# Nanobody design against a Leptonema illini transcobalamin-like domain

The target is the transcobalamin-like C-terminal domain-containing protein from Leptonema illini.

Target sequence, possibly one domain of the protein: MQPIRIILTGLIALTLLQCGKEPSAPQTSGEVTVEITGKTLTGTIVSGATLLETMDKLKAAGQIQFEASGTGEMTMVDSLNGQKNEGAGDTKRNWLYAHNGKLSPLGIGQLKLNPGDRITWCFVLWQDRESCK

Starting nanobody, numbered sequentially rather than by an antibody scheme: EVKLVESGGGLVQPGGSLRLSCAASGSIFIMRTLGWYRQTPGKQRDLVADITFRGSTDYGDSVKGRFTISRDNTKNTVYLQMNSLKPEDTAVYYCYGATYSNERYWGQGTQVTVSS

All structures and binding outcomes here are computational predictions, and none has been measured.

## Trial 1: R32F + Y100T + S101F

In the starting binder, Arg32 rested against target Met76 and Tyr100 against Met74. Ser101 touched target Tyr97, Pro105 and Leu106 and hydrogen-bonded to the Ser104 backbone.

The three mutations were predicted to be very harmful, and the starting design was retained. The model could not place the variant reliably. Exchanging a small hydroxyl for a bulky ring at 101 may have disrupted the fit, but the other changes could also have been responsible.

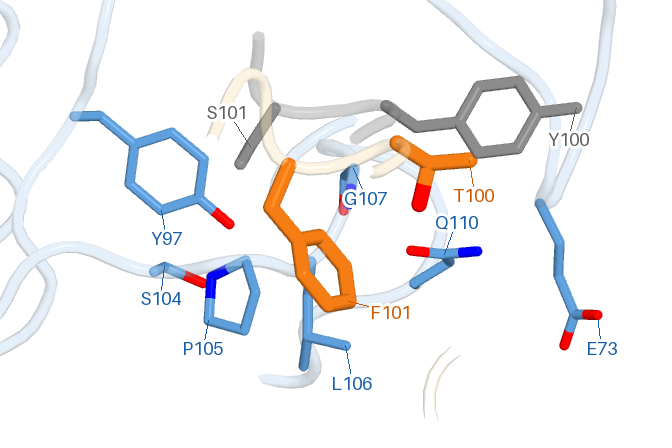
Binder S101F and Y100T laid onto the earlier pose near target Tyr97, Ser104, Pro105 and Leu106, with old side chains gray, new ones orange and target residues blue. Here and below, any dashes link polar atoms that lie close in one sampled model; only those that persist from model to model count as bonds in the text.

## Trial 2: R32I + T99I + N102M

Binder Arg32 and Asn102 both contacted target Met76, while Thr99 lay against target Pro105 and hydrogen-bonded to its backbone.

By the model, this variant was far less likely to bind, so it was dropped. Its position on the target was uncertain. All three replacements were hydrophobic, and losing polar groups such as the Thr99 hydroxyl was a plausible cause.

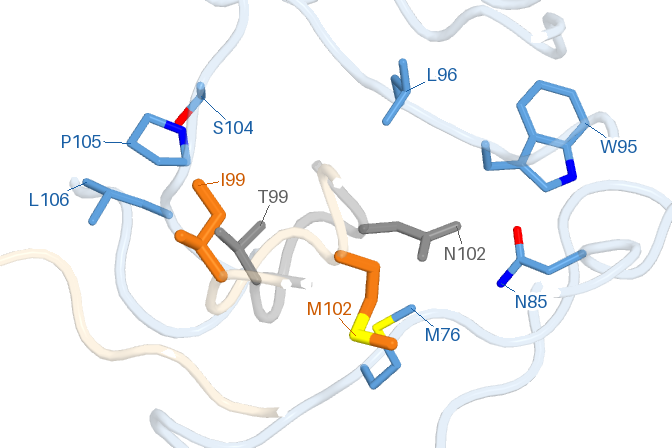
Binder N102M and T99I laid onto the earlier pose near target Met76, Trp95 and Pro105.

## Trial 3: E103V

Glu103, in the binder's CDR3 loop, leaned against target Leu103.

Valine was predicted to be very helpful and gave the best design so far. It kept the contact with target Leu103 and added Pro105 and Trp126, although binder Ser101 lost touch with target Leu106. A compact hydrocarbon side chain probably suited this nonpolar patch better than a carboxylate, which is costly to shield from water.

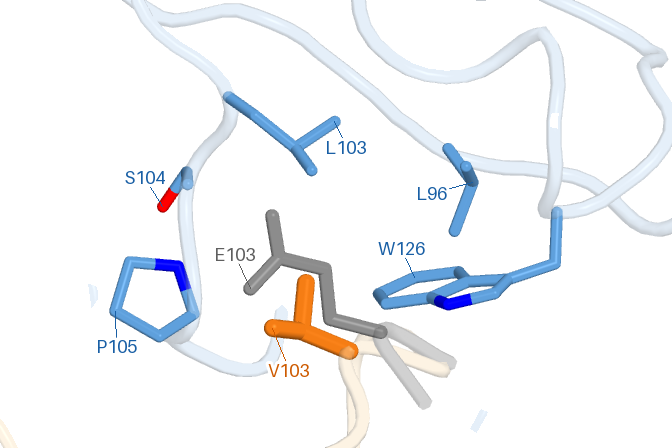
Binder E103V beside target Leu103, Pro105 and Trp126.

## Trial 4: F29L

Phe29, in the binder's CDR1, sat against target Pro105 and Leu106.

The mutation was predicted to be harmless, with no clear benefit, and was not carried forward. Leucine reached only Pro105, while binder Ile30 picked up target Glu73. The aromatic ring seemed dispensable here, perhaps because leucine preserved enough nonpolar contact.

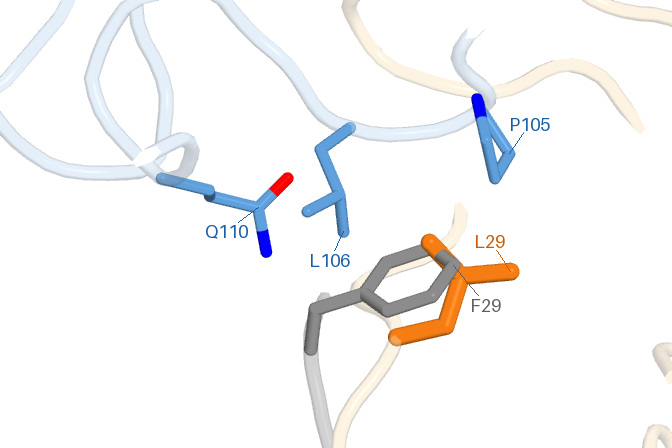
Binder F29L beside target Pro105, Leu106 and Gln110.

## Trial 5: F53I + N102Q + Y105N

In the best design so far, CDR2 residue Phe53 touched target Met74, Asn102 hydrogen-bonded to the backbone of target Trp95, and Tyr105 covered target Pro105.

Binding became much less likely, by the model, and the set was discarded. No dependable binding geometry emerged. Glutamine keeps an amide but carries it farther out, which might have spoiled the backbone bond. Removing the two aromatic rings could have mattered as well.

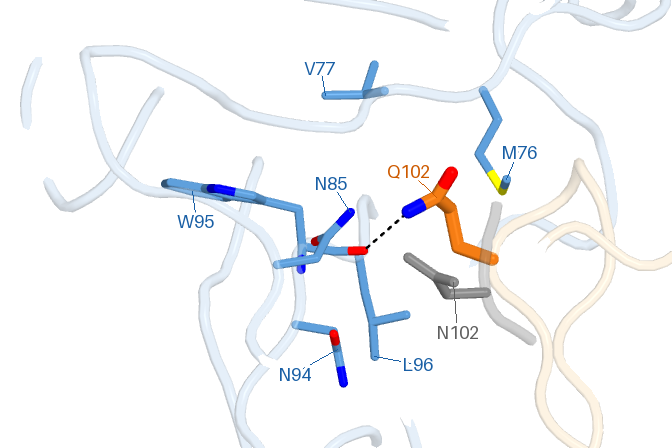
Binder N102Q near target Met76, Asn94 and Trp95.

## Trial 6: T33I + S101D + R104E

Binder Thr33 had no persistent target partner. Ser101 touched target Tyr97 and hydrogen-bonded to the backbones of Ser104 and Pro105, and Arg104 lay along target Trp126.

This combination was predicted to be strongly harmful and was rejected. Ile33 stayed out of contact, Asp101 kept Tyr97 but lost the hydrogen bonds, and Glu104 only grazed Trp126 and its surroundings. New contacts from binder Tyr96 to target Ala88 and binder Asn102 to target Asn94 did not compensate. A likely problem was that aspartate, unlike serine, normally cannot donate a hydrogen bond to a backbone carbonyl.

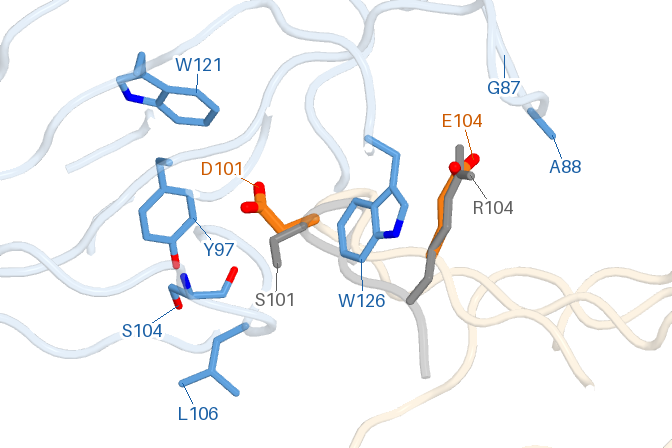
Binder S101D and R104E near target Tyr97, Ser104 and Trp126.

## Trial 7: F53S + Y100F + R104D

Binder Phe53 contacted target Met74, Tyr100 contacted both Met74 and Met76, and Arg104 rested on Trp126.

Together the mutations were predicted to be helpful, and all three joined Val103 in the best design so far. Each new residue kept its predecessor's partners, so the contacts did not explain the gain. Phenylalanine may have suited the nonpolar methionines better than tyrosine, but its contribution was not isolated.

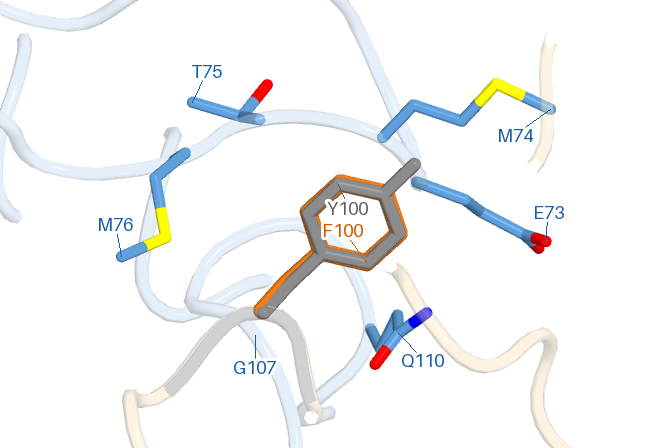
Binder Y100F beside target Met74 and Met76.

## Trial 8: F29L + F100Y + Y105H

Binder Phe29 now touched target Pro105, Leu106 and Gln110. Phe100 met target Met74 and Met76, and Tyr105 lay against target Pro105.

The resulting variant was less likely to bind, by the model, and was set aside. Leu29 merely brushed Gln110, Tyr100 kept only Met74, and His105 made marginal contact with Pro105. Binder Ile30 gained target Leu106 but lost its backbone hydrogen bond to Gln110, and binder Ser53 lost Met74. Thinner nonpolar contact at several positions may have added up, even though F29L alone had been tolerated earlier.

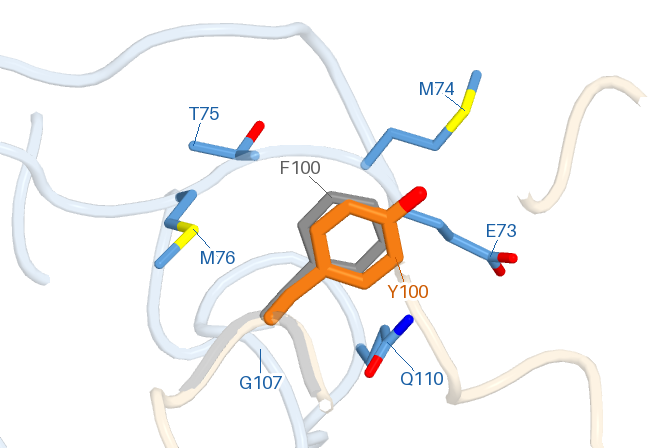
Binder F100Y near target Glu73, Met74 and Met76.

## Trial 9: R54G

Arg54, in the binder's CDR2, lay against target Met74.

Removing its side chain was predicted to be harmless but no improvement, so arginine stayed. Glycine made no lasting contact with the target, which suggested that the arginine's contact with Met74 had contributed little.

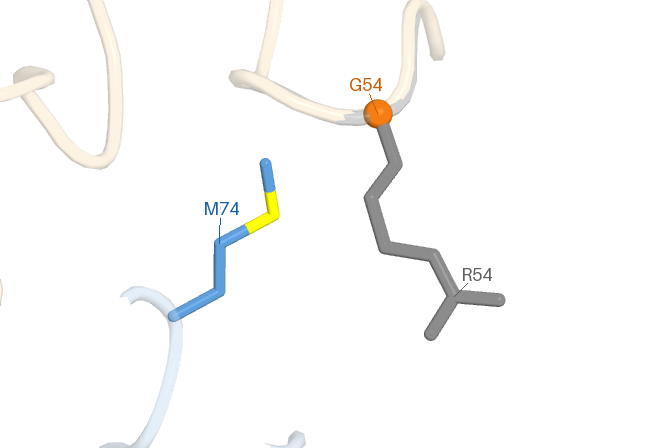
Binder R54G beside target Met74.

## Trial 10: F100W

Binder Phe100 sat against target Met74 and Met76.

Tryptophan was predicted to be harmful, and phenylalanine was kept. The larger ring still touched both methionines, while binder Ile30 gained contact with Met74 and binder Arg54 lost it. These shifts did not clearly explain the decline, though the indole may have been too bulky to fit without disturbing its neighbors.

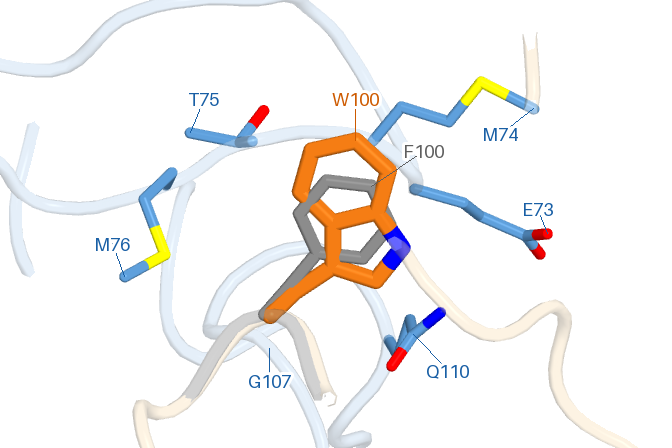
Binder F100W beside target Met74, Thr75 and Met76.

## Trial 11: S53T + T99S + S101K

Binder Ser53 touched target Met74, and Thr99 both rested on target Pro105 and hydrogen-bonded to its backbone. Ser101 contacted target Tyr97 and bonded to the backbones of Ser104, Pro105 and Leu106.

The model made this variant far less likely to bind, leaving the best design so far unchanged. It found no convincing placement. Since the first two swaps preserved their hydroxyls, the main suspect was lysine, a long, charged residue where a small serine had nestled against the target's backbone.

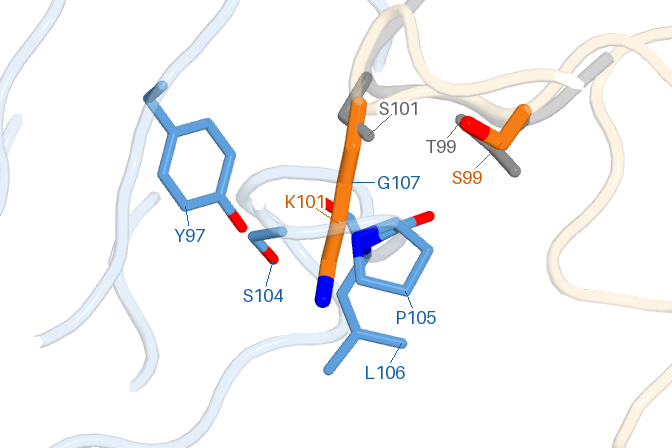
Binder S101K and T99S laid onto the earlier pose near target Tyr97, Ser104, Pro105 and Leu106.

## Trial 12: M31F + A98I + D104R

Neither Met31 nor Ala98 of the binder made regular contact with the target, while Asp104 touched target Trp126.

These changes were predicted to be helpful, and all were adopted into the best design so far. The restored Arg104 kept Trp126 and formed a salt bridge with target Asp90. Phe31 and Ile98 remained without steady partners. Binder Phe29 traded its contacts with target Pro105, Leu106 and Gln110 for a backbone hydrogen bond to Gln110. Charge pairing was a reasonable explanation for the gain, although the other two mutations may have helped by shaping the loops.

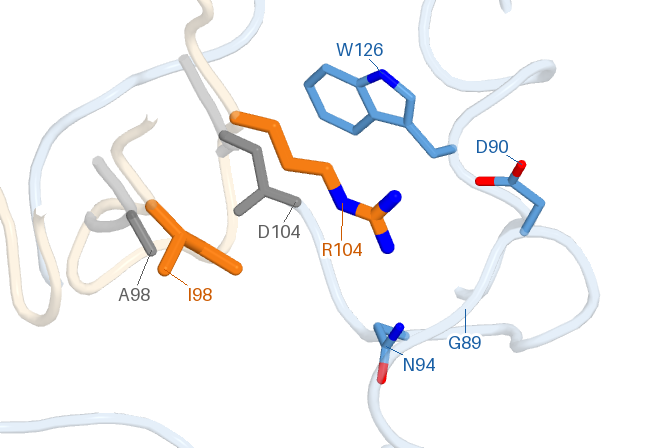
Binder D104R and A98I with target Asp90, Asn94 and Trp126.

## Trial 13: R32W + S101I + Y105V

Binder Arg32 contacted target Met76, and Tyr105 contacted target Pro105. Ser101 touched target Tyr97 and held its hydrogen bonds to the backbone from Ser104 to Leu106.

The predicted effect was very harmful, and none of the mutations was kept. Trp32 retained Met76, but Val105 lost steady contact. Ile101 touched target Tyr97, Pro105, Leu106 and Trp121 without the serine's hydrogen bonds. Binder Asn102 also reached target Asn94, and binder Arg104 bonded to the target Gly89 backbone. The added contacts apparently could not replace the lost hydroxyl at 101, the ring at 105, or both.

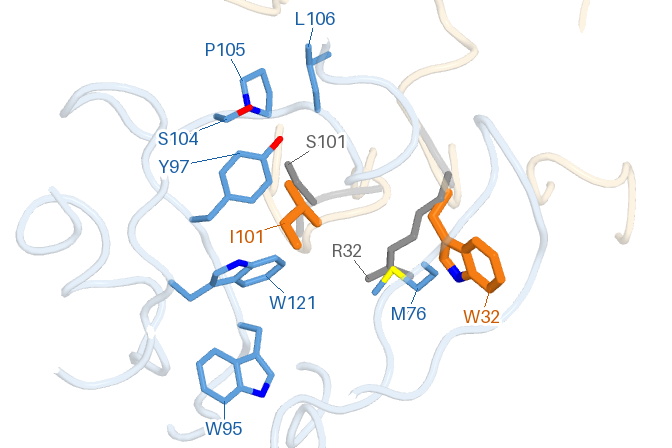
Binder S101I and R32W near target Met76, Tyr97, Pro105, Leu106 and Trp121.

## Trial 14: I30H + N102V + R104Y

Binder Ile30 lightly brushed target Pro105, Leu106 and Gln110. Asn102 hydrogen-bonded to the target Trp95 backbone, and Arg104 engaged target Asp90 and Trp126.

By the model, binding was much less likely, and the variant was abandoned. His30 only skimmed Gln110, Val102 touched target Met76 and Asn94, and Tyr104 touched target Ala88 and Trp126. Both the backbone bond and the salt bridge disappeared. Because an earlier best design had managed without that salt bridge, the lost amide at 102 seemed the likelier problem.

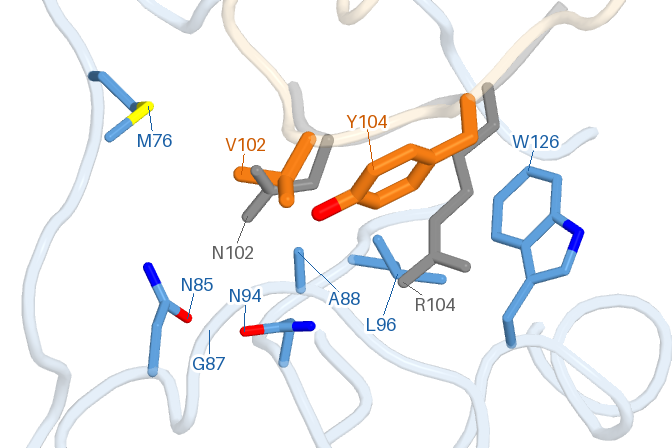
Binder N102V and R104Y near target Met76, Ala88, Asn94 and Trp126.

## Trial 15: S53F + N102P + R104A

Binder Ser53 had only slight contact with target Met74. Asn102 bonded to the target Trp95 backbone, while Arg104 paired with target Asp90 and lay on Trp126.

The set was predicted to be severely harmful and was not adopted. The model could not settle on a trustworthy complex. Proline lacks asparagine's side-chain amide and may have distorted CDR3, while alanine could not supply arginine's charge or reach. Phe53 was a weaker suspect, having been tolerated earlier.

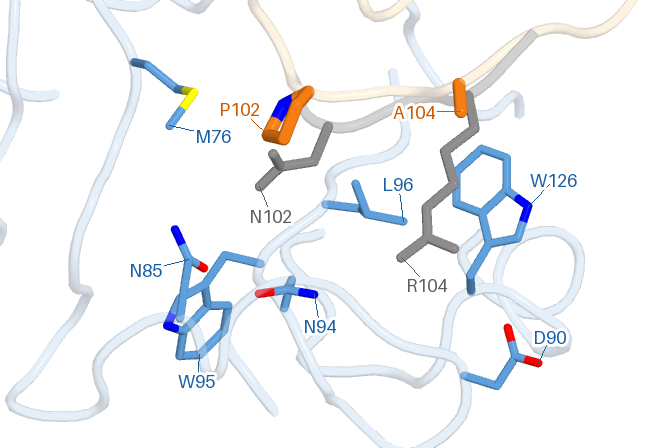
Binder N102P and R104A near target Asp90, Trp95 and Trp126.

## What the predictions favor

The best design overall came from trial 12 and differed from the start by M31F + F53S + A98I + Y100F + E103V. By the model, it was far more likely to bind than the starting nanobody, and its interface was confidently predicted.

Final sequence: EVKLVESGGGLVQPGGSLRLSCAASGSIFIFRTLGWYRQTPGKQRDLVADITSRGSTDYGDSVKGRFTISRDNTKNTVYLQMNSLKPEDTAVYYCYGITFSNVRYWGQGTQVTVSS

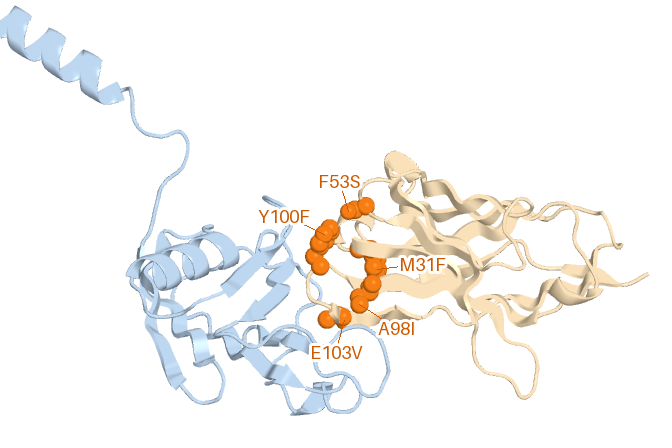
The final complex, with the target pale blue, the binder pale orange and side chains that differ from the start as orange spheres.

CDR3 residues 99 to 105 carried most of the modelled interface, supported by binder Arg32 on target Met76 and the binder Phe29 backbone on target Gln110. The clearest preference was for a compact hydrophobic residue at binder position 103, where valine met target Leu103, Pro105 and Trp126 and was the only mutation to help on its own.

The predictions also favored short polar side chains facing the target's backbone: Thr99 for Pro105, Ser101 for Ser104 through Leu106, and Asn102 for Trp95. Every large predicted loss involved replacing Ser101 or Asn102, although neither was ever changed alone. With similarly indirect support, they favored binder Phe100 against target Met74, Arg104 against target Asp90 and Trp126, and Tyr105 over target Pro105. Binder positions 29 and 54 each tolerated a smaller residue.

The predictions argued against returning glutamate to binder position 103, enlarging 100 to tryptophan, and giving up the hydrogen bonds at 101 and 102 for extra bulk, charge or nonpolar contact.